# Minibinder design review: phage-associated CI-like repressor from Staphylococcus

Target repressor: MSFSKRMKQSREKQGITLAELGRKIGKTEATVQRYESGNIKNLKNDTIENIASALNVNPAYLMGWIDEDPSNEDTIAAHLDGNDFTEEELAEIRKYANYVREQHRKMQGE

Starting minibinder: SLAAARLRVLRRQYLDEMIEVLGTSRTADELKRGAKRALEKYERLVREQGLDMAKFRRLARRVRAIVMEVAWSMASQ

Predicted complex (target, then binder):
């Protein structure tokens, strides 16, 4: 699935129009329609971040690095059969992820 | 069940390995490769033990999402 399809699906799930998304990310409706039509070349990381923020999704999902948005409650509920990770286990790796993200940010600001 | 107990062991081991990948990777590319290798390793173990692959993949998705958010942060900086 392409960026454009993931973007469109996320927007439709939120129930917002192309014009509404455009206002959220500072782009025209026509520009947003172009993003969703599939022939996107070299979107800047800032634009991807703005789209992700406006759609309340993870940029990694839009980029196809992960298969589903981890905030999808319906998918999470389908896995609660006693074999899923505990919230304590997930908090453990989130704490490490946050630490690594902060250390990398500091190194980039040298 | 015994199968469920075996899957819980593998999921904990997978979690631990992904934490190690986070701690040892310096670039987005290293993190992506390490996460891929860890996933493939545990998929092989799940397959070899005859455990539910679809269930393992659903469990692994949450951990992968957390790790790949870090990779995105590294790549976008």
């Amino acid at each position: 699935m392409s960026f454009s399809k993931r973007m469109k699906q996320s927007r439709e799930k939120q129930g917002i129009t192309l014009a509404e998304l455009g206002r959220k990310i500072g782009k025209t409706e026509a520009t947003v329609q172009r993003y969703e039509s599939g022939n996107i070349k070299n979107l800047k990381n800032d634009t991807i971040e703005n789209i992700a923020s406006a759609l309340n999704v993870n940029p990694a999902y839009l980029m196809g690095w992960i298969d589903e948005d981890p905030s999808n409650e319906d998918t999470i509920a389908a896995h609660l059969d006693g074999n899923d990770f505990t919230e304590e286990e997930l908090a453990e790796i989130r704490k490490y992820a946050n630490y690594v993200r902060e250390q990398h940010r500091k190194m980039q600001g040298e | 069940s015994l199968a469920a107990a075996r899957l819980r062991v593998l999921r904990r081991q997978y979690l631990d390995e992904m934490i190690e990948v986070l701690g040892t990777s310096r670039t987005a590319d290293e993190l992506k490769r390490g996460a891929k290798r860890a996933l493939e390793k545990y998929e092989r173990l799940v397959r070899e033990q005859g455990l539910d692959m679809a269930k393992f993949r659903r469990l692994a998705r949450r951990v992968r999402a957390i790790v790949m958010e870090v990779a995105w942060s590294m790549a976008s900086q």

All structures were computer-generated, and binding effects were predicted from them rather than measured.

## The Trp65 patch and the Ile93 helix

The first candidate changed binder tryptophan 72 to phenylalanine. The tryptophan had nestled among target Asn45, Ile48, Glu49, Pro59, Met63 and Trp65, hydrogen-bonding to Glu49. Predicted binding went up, and this became the baseline. Phenylalanine kept those neighbours without the hydrogen bond, suggesting that aromatic fit mattered more in this largely hydrophobic pocket.

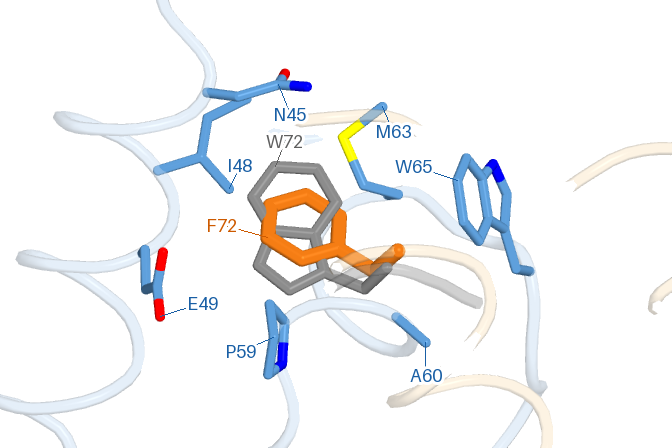
Tryptophan 72 (gray) to phenylalanine (orange), with target residues in blue, including Ile48, Glu49, Met63 and Trp65. Dashes in these pictures mark polar contacts in a single prediction; only those that persist from model to model count as bonds in the text.

Next came lysine 32 to arginine with isoleucine 66 to arginine. The lysine had touched target Trp65, the isoleucine target Ile93 and Arg94. The pair was expected to weaken binding greatly and was dropped. No reliable binding arrangement emerged. A positive charge forced against target Arg94 was a plausible but unproven cause.

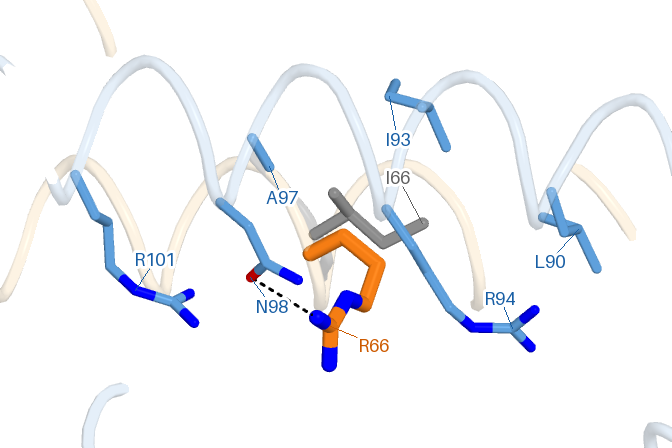
Isoleucine 66 to arginine, with target Leu90, Ile93, Arg94 and Ala97.

Isoleucine 19 to lysine was paired with alanine 75 to isoleucine. Binder Ile19 had rested on target Glu92, Ile93 and Tyr96, while Ala75 made a backbone hydrogen bond to target Asn45. The prediction: a better binder, and the new baseline. Lys19 formed a salt bridge with Glu92 while still lying along Ile93 and Tyr96. Ile75 kept the hydrogen bond and added packing against target Asn45 and Trp65. Either the charge pairing or the added hydrophobic cover could have helped.

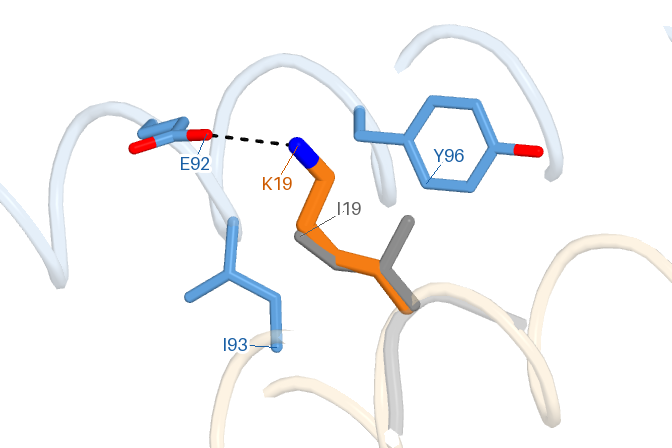
Isoleucine 19 to lysine, with target Glu92, Ile93 and Tyr96.

## Along the binder's third helix

Alanine 65 to proline came with serine 73 to alanine. Binder Ala65 had touched target Pro70 and made a backbone hydrogen bond to target Asn58; Ser73 had met target Arg101. All told, the variant was predicted to bind more weakly and was set aside. Those contacts survived and proline also reached target Ile66, but packing elsewhere loosened. Proline may have strained the helix, though its effect was not isolated.

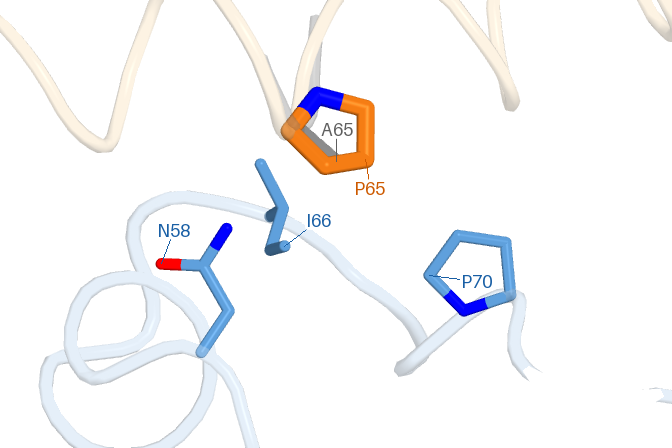
Alanine 65 to proline, with target Asn58, Ile66 and Pro70.

Leucine 59 to phenylalanine altered a side chain lying against target Thr86 and Leu90. When it was modeled, the complex was essentially unaffected, so the baseline stood. The ring additionally reached target Glu89, but extra hydrophobic bulk probably offered little beside a charged residue.

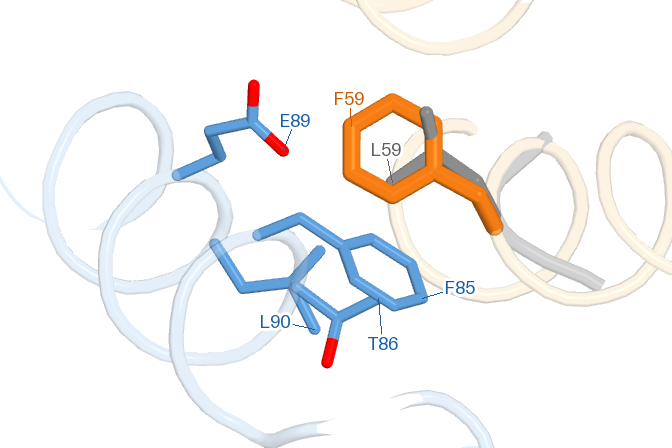
Leucine 59 to phenylalanine, with target Phe85, Thr86, Glu89 and Leu90.

Alanine 65 to proline returned alongside isoleucine 75 to alanine. The old residues had contacted target Asn58 and Pro70, and target Asn45 and Trp65, respectively. Computed binding went down sharply, and neither replacement was kept. Both backbone hydrogen bonds remained, but proline traded target Pro70 for Ile66, and Ala75 lost the isoleucine's packing. Less cover on Trp65 may have compounded helix strain.

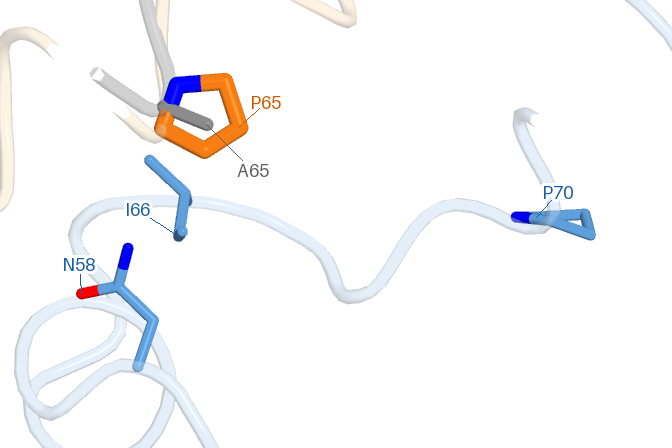
Alanine 65 to proline, shown with target Asn58, Ile66 and Pro70.

## The loop near target His104

Arginine 26 to asparagine changed a binder loop residue that had only grazed target His104. It was expected to leave binding about as it was, and was not adopted. Asparagine stayed equally peripheral, which likely explained the indifference.

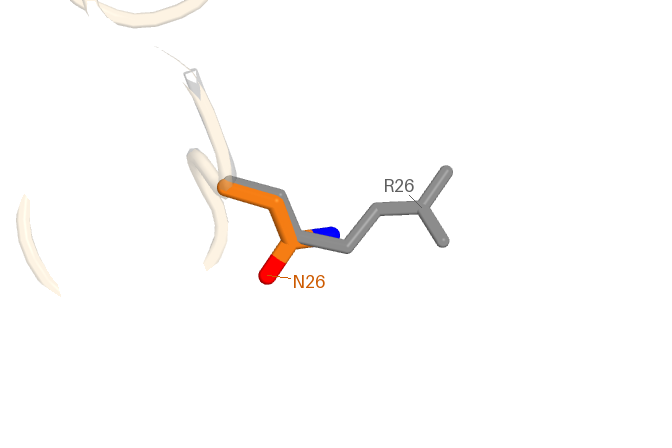
Arginine 26 to asparagine, with no target residue near enough to draw.

## Around target Trp65 and Tyr96

Alanine 71 to proline replaced a third-helix residue resting on target Trp65. The prediction: a far worse binder, leaving the baseline unchanged. Proline still touched Trp65, while binder Glu69 lost target Pro59. Proline lacks the backbone amide hydrogen that a helix uses, so it probably distorted the turn carrying binder Phe72.

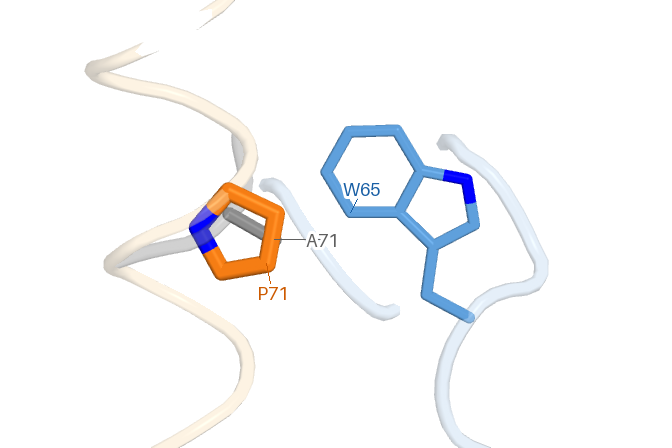
Alanine 71 to proline, with target Trp65.

Leucine 22 to phenylalanine was combined with isoleucine 75 to valine. The leucine had contacted target Ile93, Tyr96 and Ala97, the isoleucine target Asn45 and Trp65. Overall, this candidate was predicted to bind far more weakly and was discarded. Phe22 kept the same partners, Val75 stopped packing against Asn45, and binder Lys32 and Arg64 lost contact with Trp65. Crowding by the ring, a looser hold around Trp65, or both may have been responsible.

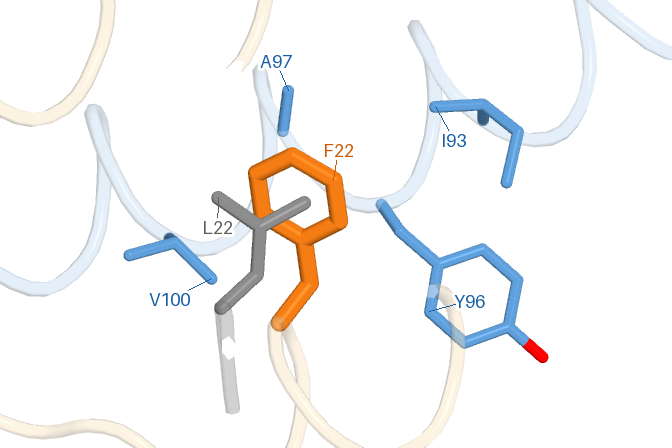
Leucine 22 to phenylalanine, with target Ile93, Tyr96, Ala97 and Val100.

## The pocket and its charged rim

Lysine 32 to arginine was then paired with glutamate 69 to arginine. The lysine had leaned on target Trp65; the glutamate had touched target Pro59 and formed a salt bridge with target Arg101. When the pair was modeled, the complex was stabilized, and both entered the baseline. Binder Arg32 stayed on Trp65. Arg69 bridged to target Glu49 and lay against Asn58, Pro59 and Arg101. These contacts may have outweighed repulsion from Arg101, although neither replacement was tested alone.

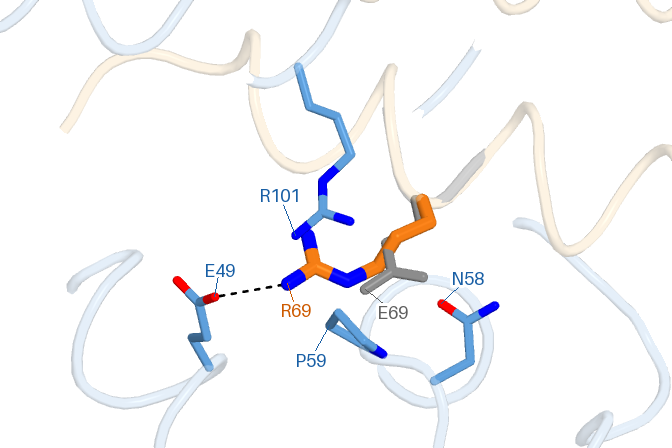
Glutamate 69 to arginine, with target Glu49, Asn58, Pro59 and Arg101.

Alanine 71 to serine came with isoleucine 75 to arginine. Both old residues had touched target Trp65, and the isoleucine also target Asn45. Predicted binding went down, so the baseline held. Those contacts persisted, and arginine added hydrogen bonds to Asn45 and packing against target Met63. The contacts did not explain the decline; burying polar groups beside Trp65 may have been costly.

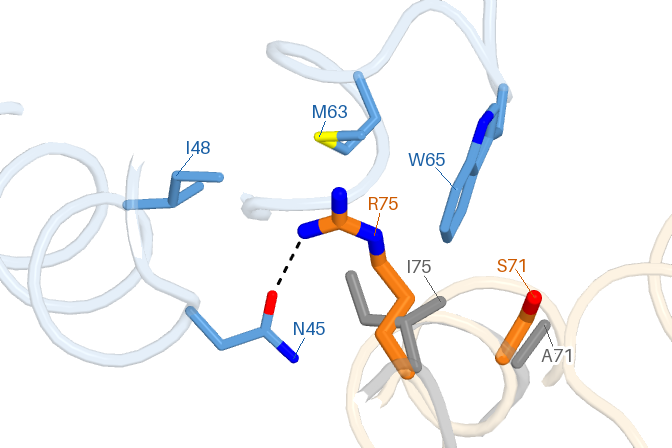
Isoleucine 75 to arginine and alanine 71 to serine, with target Asn45, Ile48, Met63 and Trp65.

Phenylalanine 72 to tryptophan was tried with serine 73 to aspartate. The phenylalanine had filled the pocket beside target Trp65, while the serine only brushed target Arg101 and Gln108. The pair was expected to leave binding roughly unchanged and was not retained. Tryptophan regained its hydrogen bond to target Glu49. Aspartate formed a salt bridge with Arg101 but sat near the like-charged Glu49, so gains and costs may have cancelled.

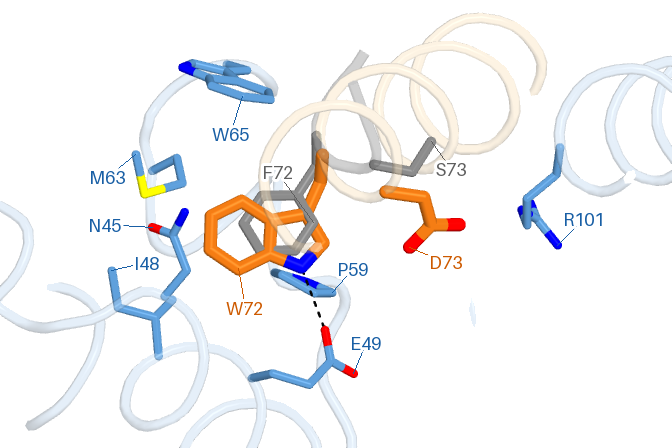
Phenylalanine 72 to tryptophan and serine 73 to aspartate, with target residues including Glu49, Trp65 and Arg101.

Alanine 65 to glutamine accompanied phenylalanine 72 to arginine. The alanine had met target Asn58 and Pro70, and the phenylalanine had occupied the pocket. The computed verdict: a much worse binder, not carried forward. It could not be placed reliably on the target. A charge in the hydrophobic pocket was a likely problem, though glutamine's bulk could also have contributed.

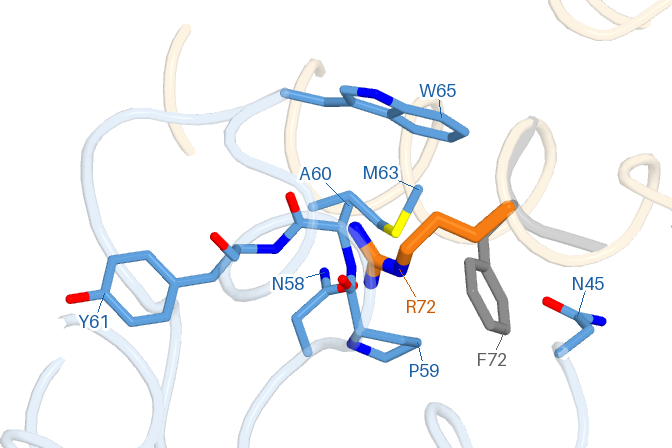
Phenylalanine 72 to arginine, overlaid on the earlier design's pose, with target residues including Pro59, Met63 and Trp65.

## The binder's C-terminal end and first helix

Glutamine 77 to leucine changed the binder's terminal residue, which had skimmed target Asp46. All told, the variant was predicted to bind about as before, and the baseline remained. Leucine made only glancing contact with target Gln108, suggesting an exposed end with little to grip.

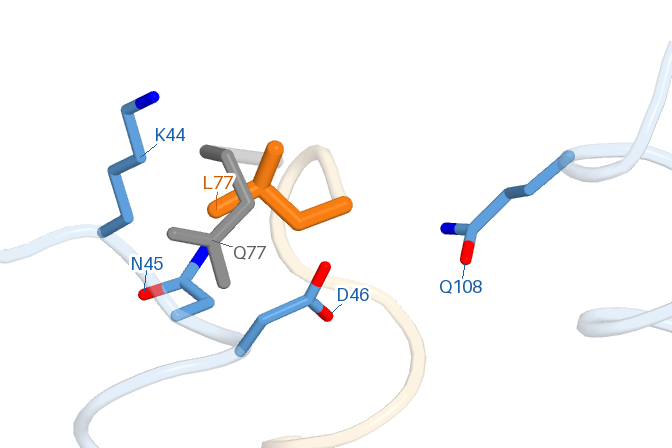
Glutamine 77 to leucine, with the old binder overlaid on the new pose beside target Lys44, Asn45, Asp46 and Gln108.

Leucine 15 to tryptophan was paired with glutamine 77 to threonine. The leucine had sat against target Glu89 and Ile93, with the glutamine just reaching target Asp46. In the model, the complex was destabilized, and the pair was rejected. Both new residues kept those partners, but binder Leu22 lost Ile93. The bulky indole may have nudged the first helix away.

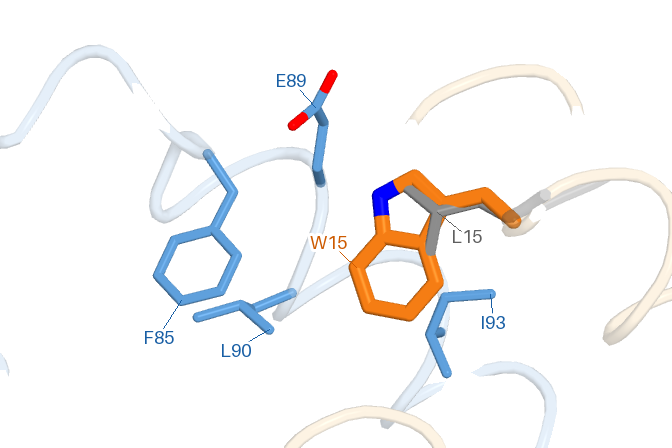
Leucine 15 to tryptophan, with target Phe85, Glu89, Leu90 and Ile93.

Lysine 19 to isoleucine came with methionine 74 to glutamine. The lysine had bridged to target Glu92 and lain along Ile93 and Tyr96; the methionine had touched target His104. Predicted binding fell steeply, and the baseline stayed. The binder shifted, with Ile19 now against target Tyr96, Ala97 and Val100, and Gln74 touching target Arg101 and hydrogen-bonding to His104. The salt bridge vanished and binder Leu15 and Leu22 lost packing, which plausibly contributed, though neither replacement could be singled out.

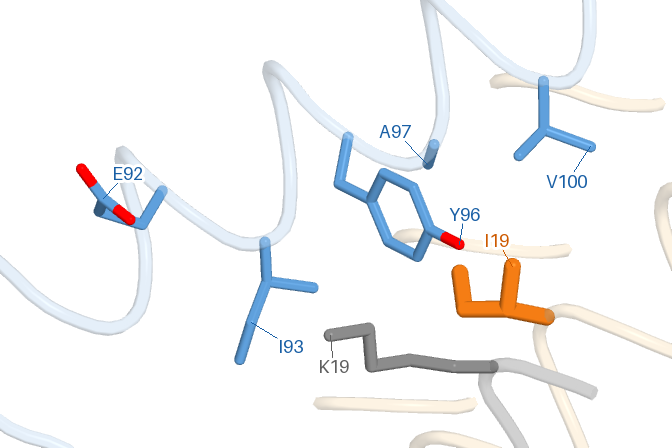
Lysine 19 to isoleucine, with target Glu92, Ile93, Tyr96, Ala97 and Val100.

## The whole interface

The best design carried isoleucine 19 to lysine, lysine 32 to arginine, glutamate 69 to arginine, tryptophan 72 to phenylalanine and alanine 75 to isoleucine. It was predicted to bind far better than the start, with a confidently modeled interface.

Final minibinder: SLAAARLRVLRRQYLDEMKEVLGTSRTADELRRGAKRALEKYERLVREQGLDMAKFRRLARRVRAIVMRVAFSMISQ

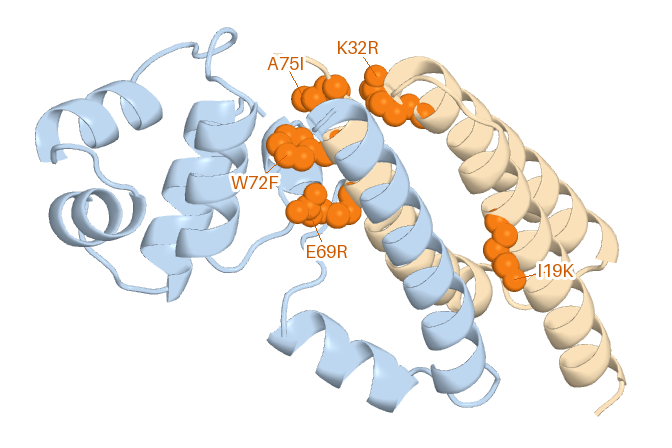
The final complex, with the target pale blue, the binder pale orange and side chains differing from the start as orange spheres.

The predictions favored hydrophobic cover around target Trp65, with binder Phe72 in the pocket and Ile75 and a small Ala71 beside it. Along the target's Ile93 helix, they favored leucines at binder positions 15 and 22, and the best design kept Met74 against target His104. Favored designs also placed long, positive side chains where they could both pack and pair with an acid: binder Lys19 with target Glu92, and binder Arg69 with target Glu49.

Replacements at binder positions 26, 59 and 77, each tested alone, made little predicted difference. Proline in the third helix was the clearest thing to avoid. On evidence from paired replacements only, the predictions also disfavored arginine at 66 or 72, large aromatics at 15 or 22, and smaller or charged side chains at 75.